A tryptophan, set on a helix near several leucines, valines and methionines, was the most distinctive residue of the binding site on this tail assembly chaperone from Moraxella. The sequence may represent just one domain of the protein. The binder was a nanobody, and both chains were numbered sequentially, without an antibody scheme.

Target: MAKTLTDDELAQLERQEQEQAQAKQTQNEPDYAQDLSILFPNQSLLIGGKTVKLKEYAFVEWLALRQTYAPFIAKFTALMTASDDVLVDDVLAFFEDEFADLKGLLLASLDEPADFLDSLTLTEMESLMLGWWQVNKHFFMKSVVRAVRKNQTKSQSAGA

Starting nanobody: EVQLVESGGGLVQPGGSLRLSCAASGRTFGIDVMGWFRQAPGKGRELVASIVIFNGGTYYPDSVEGRFTISRDNAKRMVYLQMNSLRAEDTAVYYCAALADNALGREELYWGQGTQVTVSS

The predicted pose of the binder on its target:
Amino acid sequence: MAKTLTDDELAQLERQEQEQAQAKQTQNEPDYAQDLSILFPNQSLLIGGKTVKLKEYAFVEWLALRQTYAPFIAKFTALMTASDDVLVDDVLAFFEDEFADLKGLLLASLDEPADFLDSLTLTEMESLMLGWWQVNKHFFMKSVVRAVRKNQTKSQSAGA
Amino acid sequence: EVQLVESGGGLVQPGGSLRLSCAASGRTFGIDVMGWFRQAPGKGRELVASIVIFNGGTYYPDSVEGRFTISRDNAKRMVYLQMNSLRAEDTAVYYCAALADNALGREELYWGQGTQVTVSS
């Protein structure tokens, strides 16, 4: 026999029903980007049989990281603004060249001991770097976007 | 910006196989996920496979599960769709799609031109 529901249980059920109805309404609209990205909430990768999760930096944490790794961010911004055609291999080569700084940024996105990175294969490390970027790229893109806008302003002024 | 070029479509008999290719060029570092959609005449586009670039995770709807396989070659900037055990209902224009950030950091959906797959006896 069904039990009498409390006011809190009824409110929770009503909220679940509203969420289901909203999900059905969203499913009726064509959203090809949503369909393509159905796996995006999965911020994990498999390394040596272990599931490793990448986390987005907290805002206050980012403020400290931005200060510590300012030279890395400046060099990355220069790479990303030097050409319209920035390939995966170009960025991975930059990450290898600047790994002393990148290591700290990677570990801050992981819940793993500091020596976790020491045993990764090249393939595992590249996957981790790309995943880290996918999770945290918006923090770094602020510097790139600012530099792109500054270049566009200079180009328009030079043309005048 | 990302440009996508499909190839490998054609005419095939039921039960046959085809392999579609999608070449990505331009700002390929920003590509997060790629996939294949198909559009039969008079219908909307529907997803048939997707792959997350950094971890290789794949997704297939029930209609193609076990028959289609998406794969990637990040070094060549290629994504492939291996289609096996083809049926008449697989006849459609197949489109490569990519979700990537543009130079201003906004997520954009990019499409290829499409390649025709026809399954007919």

All structures and binding outcomes here were computational predictions, and none was measured. Each trial made mutations in the best nanobody so far, the working design, and was compared with it.

Trial 1 combined F29->L in CDR1 with G57->N in CDR2 and ranked lower. F29 had rested against target V88, V91, F95, L130 and W133, with a backbone hydrogen bond to V86, while G57 only grazed target L39. The variant could not be placed reliably, so its contacts offered no explanation.

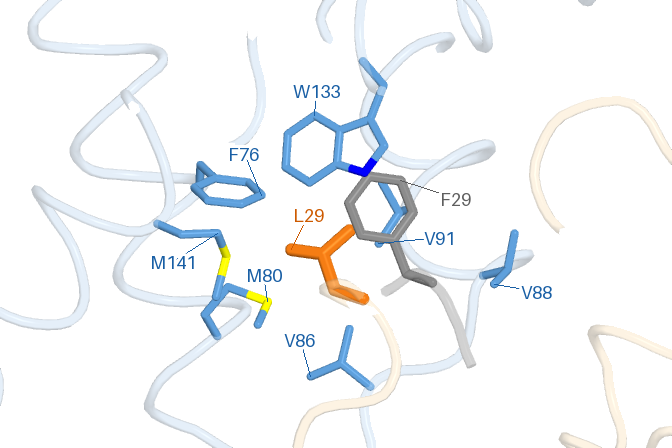
F29->L near target V88, V91 and W133, with the old side chain gray, the new one orange and target residues blue. These views use one predicted model apiece and draw its polar contacts as dashes; only those that persist from model to model count as bonds in the text.

Trial 2 paired F29->I with the same G57->N and also came out behind in the prediction, again without a dependable pose. Isoleucine is smaller than the ring that had filled the hydrophobic patch, but the shared loss of glycine could equally have been responsible.

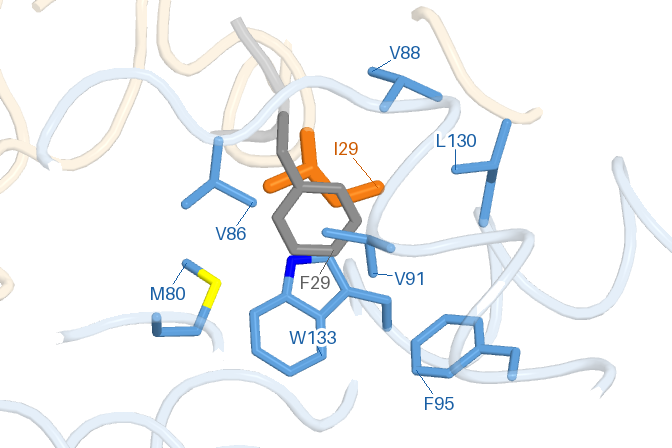
F29->I beside target V88, V91, F95 and W133.

In trial 3, D32->G in CDR1 and D101->Y in CDR3 were predicted to weaken binding. Both aspartates had formed salt bridges with target K137. The new pose was uncertain, though removing both acids plausibly left that lysine without a partner.

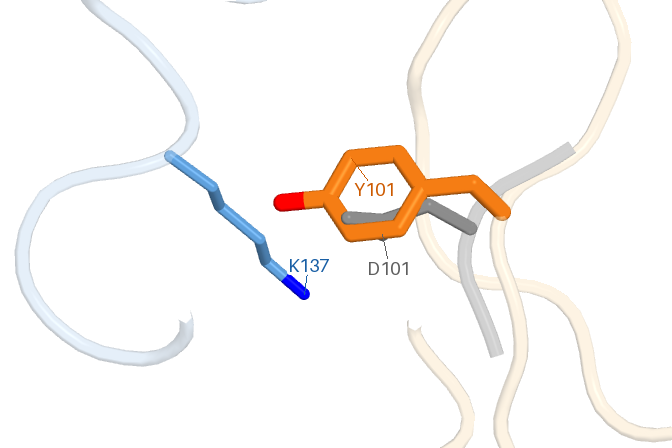
D101->Y, laid onto the earlier pose, beside target K137.

Trial 4, with M34->R in CDR1 and L99->Q in CDR3, ranked worse. Both original residues had brushed target L36, and L99 also lay near A33, S37 and F40. Charged or polar groups may have suited this largely nonpolar surface poorly, but no reliable pose confirmed it.

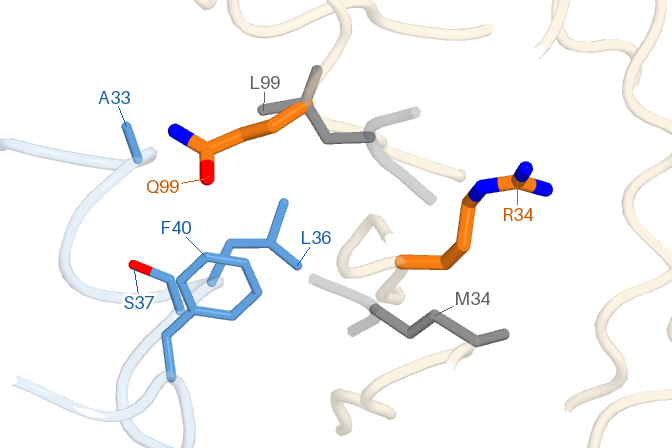
L99->Q and M34->R near target A33, L36, S37 and F40.

Trial 5 made T28->Y in CDR1 and F54->S in CDR2, which were predicted to diminish binding sharply. T28 had skimmed the target loop at V86 to V88, whereas F54 had pressed against target L45, L130, G131 and Q134. Serine could hardly cover that much surface, a likely cost, although the variant's placement was unresolved.

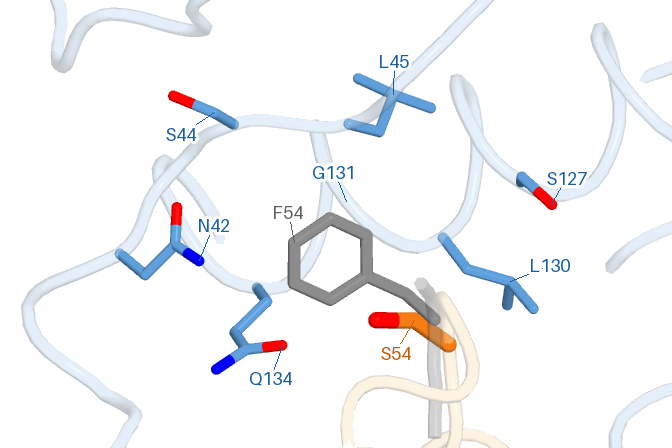
F54->S, laid onto the earlier pose, near target L45, L130 and Q134.

Trial 6 brought together F29->L, D101->Y and, also in CDR3, L104->W, and ranked about level. The nanobody shifted, putting L29 against target M80 and V144. Y101 traded its predecessor's salt bridge for contact with target K137, H138 and M141, while binder E107 paired with K137. W104 reached target R149 and the stretch from L10 to E17. Gains and losses apparently balanced, and the working design stayed unchanged.

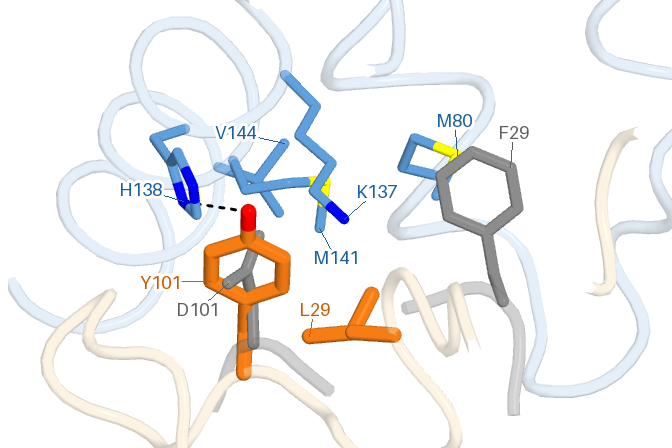
F29->L and D101->Y, with the old binder laid onto the new pose, near target M80, K137, M141 and V144.

With G26->T in CDR1 and L104->P, trial 7 came out behind in the prediction. G26 had lightly met target D85 to L87, and L104 target V145 and V148. Both replacements restrict the backbone and might have distorted their loops, but there was no trustworthy pose to check.

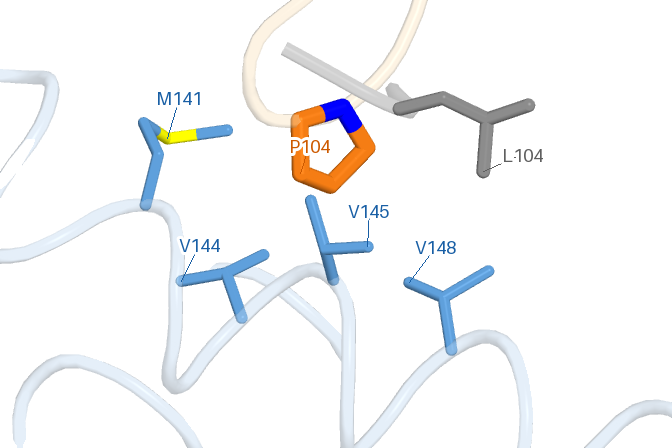
L104->P, laid onto the earlier pose, near target V145 and V148.

Trial 8 introduced G35->M in CDR1, V52->T in CDR2 and L99->I, and ranked far lower. V52 had leaned on target L39, and the other two had sat close to target L36. Methionine may have crowded a space sized for glycine, but without a settled pose the cause remained open.

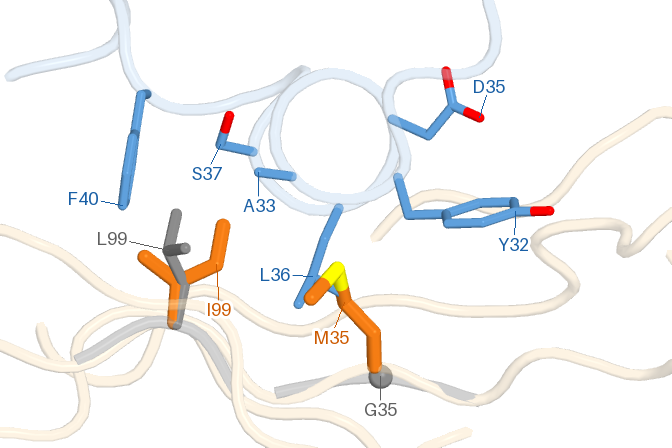
L99->I and G35->M, laid onto the earlier pose, near target A33, L36 and F40.

In trial 9, N55->V in CDR2, with D101->Y and A103->L in CDR3, was predicted to strengthen binding. The pose moved. N55 had hydrogen-bonded to the backbone of target S44, whereas V55 lay against target L130 and W133. Y101 settled on target M141 in place of the salt bridge, and L103 reached target L5, where alanine had made only glancing contacts elsewhere. Added nonpolar contact probably helped, though no mutation was isolated. All three entered the working design.

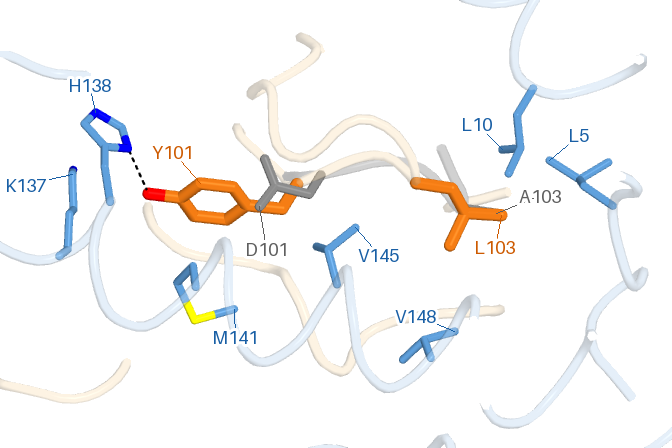
A103->L and D101->Y, with the old binder laid onto the new pose, near target L5, K137 and M141.

Trial 10 tested D32->S, V52->S and, in CDR2, I53->V, and ranked much worse. S32 hydrogen-bonded to target K137 but gave up the salt bridge and a hydrogen bond to target W133. S52 met target F40 instead of L130 and Q134, and position 53 lost its faint touch on target V88. Framework N74 also lost backbone bonds to target V88 and D89. Shrinking these side chains seemed to loosen a wide area.

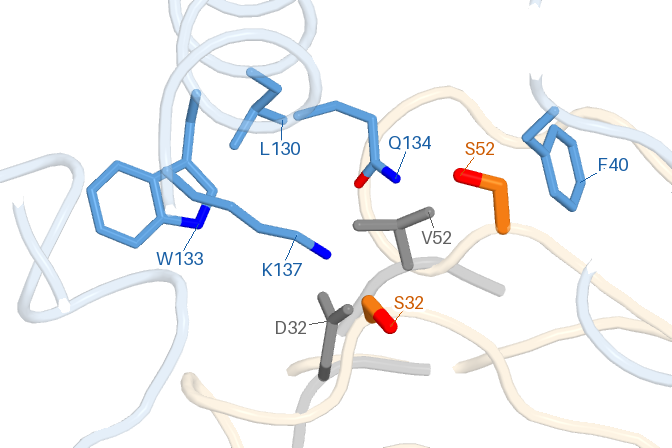
V52->S and D32->S near target F40, L130, W133 and K137.

The G26->S and V55->A pair of trial 11 was predicted to diminish binding. Position 26 stayed marginal beside target D84. Alanine only grazed target L130 and Q134, where valine had sat firmly on L130 and W133, so lost hydrophobic contact was the likelier cause.

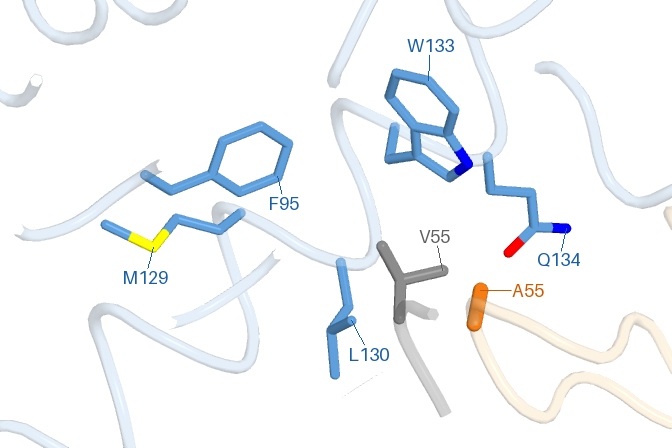
V55->A near target L130, W133 and Q134.

Trial 12 made G30->F in CDR1 and L99->F, and came out ahead in the prediction. Glycine had scarcely reached target M141, but F30 covered M141, V144 and V145, a nonpolar helix face well suited to a ring. F99 kept the contact with target A33 and added S37. Binder F29 moved from target V144 and V148 to M80. Both mutations were carried forward.

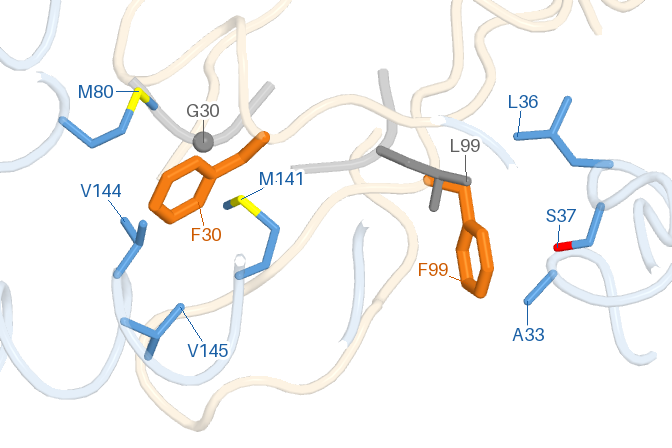
L99->F and G30->F near target A33, S37, M141, V144 and V145.

Trial 13, with V33->I in CDR1 and L104->W, was predicted to boost binding. Isoleucine extended valine's contact with target L36 to S37 and F40. Position 104 left target L13 and E14 for R149, whose flat charged group can favor an aromatic neighbor. Binder E108 no longer sat near the like-charged target E17, which may also have helped, although N102 lost its hydrogen bond there. This became the working design.

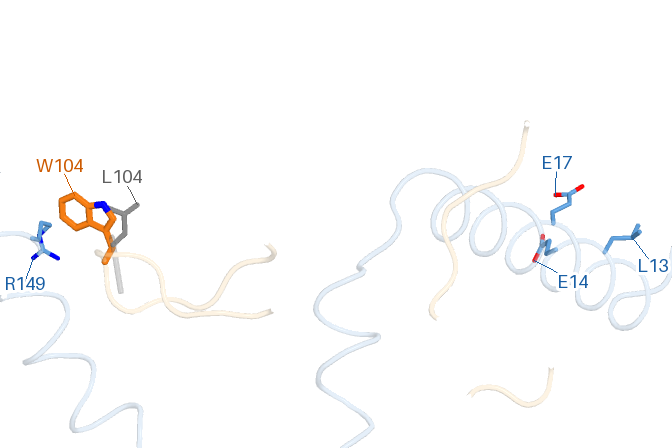
L104->W with target L13, E14, E17 and R149.

Trial 14 combined Y59->A in CDR2 with F99->Y and Y101->S, and ranked far worse. A59 still met target L39, but Y99 kept only target A33, and S101 hardly reached target K137 and M141, which the tyrosine had covered. The pose shifted and binder F30 lost target V144 and V145, suggesting that the ring at 101 had helped seat its neighbor.

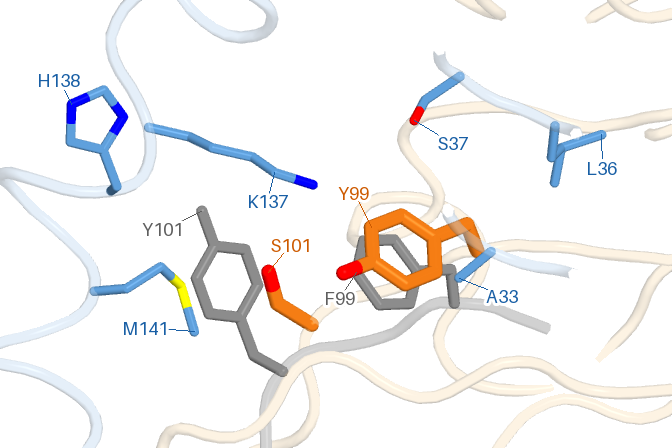
Y101->S and F99->Y near target A33, S37, K137 and M141.

In trial 15, F54->P and L103->I were predicted to weaken binding greatly. F54 had by then been lying on target V88 and W133, and L103 on target V148, with a backbone hydrogen bond to R149. No credible pose emerged, but as in trial 5, a steep drop accompanied removal of the ring at 54.

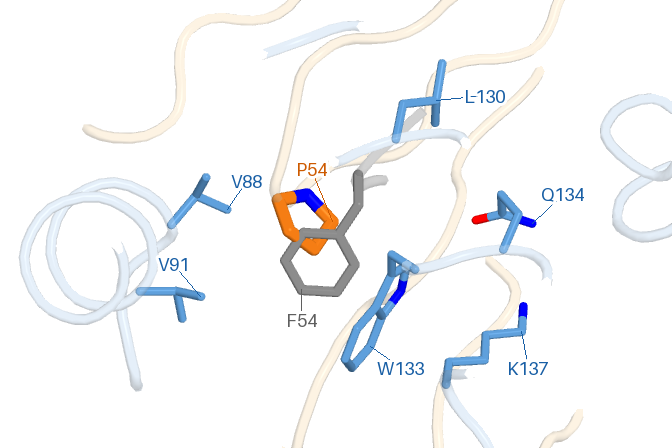
F54->P near target V88, V91 and W133.

Trial 16 made R27->L in CDR1, F30->L and L109->S in CDR3, and came out far behind in the prediction. R27 had hydrogen-bonded to the backbone of target M80 and touched D84 and V148, while L27 held no lasting contact. L30 merely skimmed target V144 and V145, and S109 let go of target Y32. The pose shifted, probably because several anchors went at once.

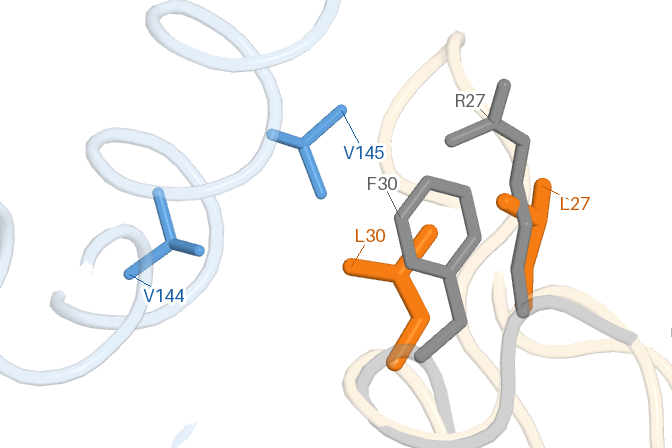
F30->L and R27->L, with the old binder laid onto the new pose, alongside target V144 and V145.

Trial 17, pairing G57->F with Y101->S, ranked much lower. G57 had brushed target F40, and the added ring found no stable partner. S101 hydrogen-bonded to target K137 but lost M141, and in the shifted pose binder F30 again slipped off target V145. The polar bond apparently did not replace the ring's coverage.

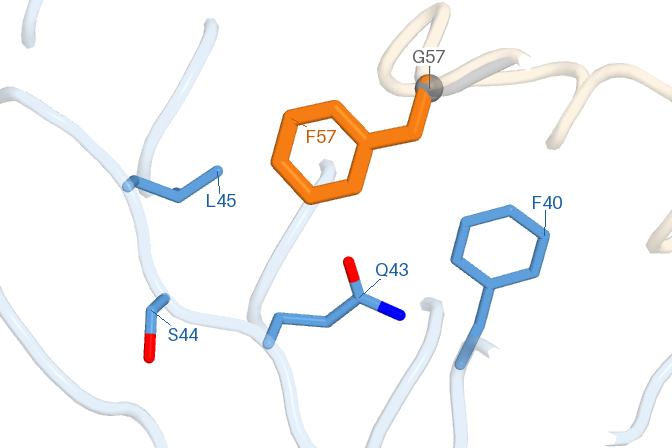
G57->F, with the old binder laid onto the new pose, near target F40, Q43, S44 and L45.

The best design overall came from trial 13 and carried G30->F, V33->I, N55->V, L99->F, D101->Y, A103->L and L104->W. It ranked far higher than the start, and its interface was predicted with confidence.

Final nanobody: EVQLVESGGGLVQPGGSLRLSCAASGRTFFIDIMGWFRQAPGKGRELVASIVIFVGGTYYPDSVEGRFTISRDNAKRMVYLQMNSLRAEDTAVYYCAAFAYNLWGREELYWGQGTQVTVSS

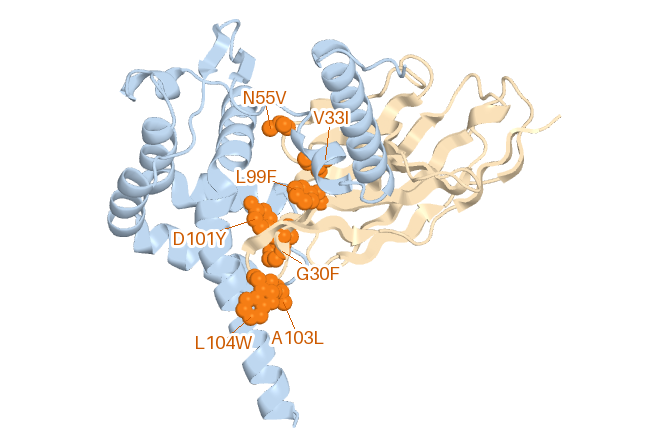
The whole final complex, with the target pale blue, the binder pale orange and side chains that differ from the start as orange spheres.

The predictions favored broad hydrophobic and aromatic coverage of this target. Binder F29 and F54 shared target V88 and W133, F30 and Y101 covered the helix from K137 to V145, and L103 and W104 continued along it to V148 and R149. Binder I33 and F99 lay on the target stretch from A33 to F40, while L109 and framework F37, R45 and W111 surrounded target Y32. Valine was favored at binder positions 52 and 55, both ending up beside target Q134.

Polar anchors accompanied this surface: an acid at binder 32 for target K137, and arginines at binder 27 and 77 for the backbone of target M80 and for D85. The predictions disfavored variants that removed both acids facing K137, shrank the side chains at 30, 52, 54, 55 or 101, put proline in the contact loops, or replaced the glycines at 26, 35 or 57. Because the mutations always came in groups, these preferences were inferences about combinations more than verdicts on single residues.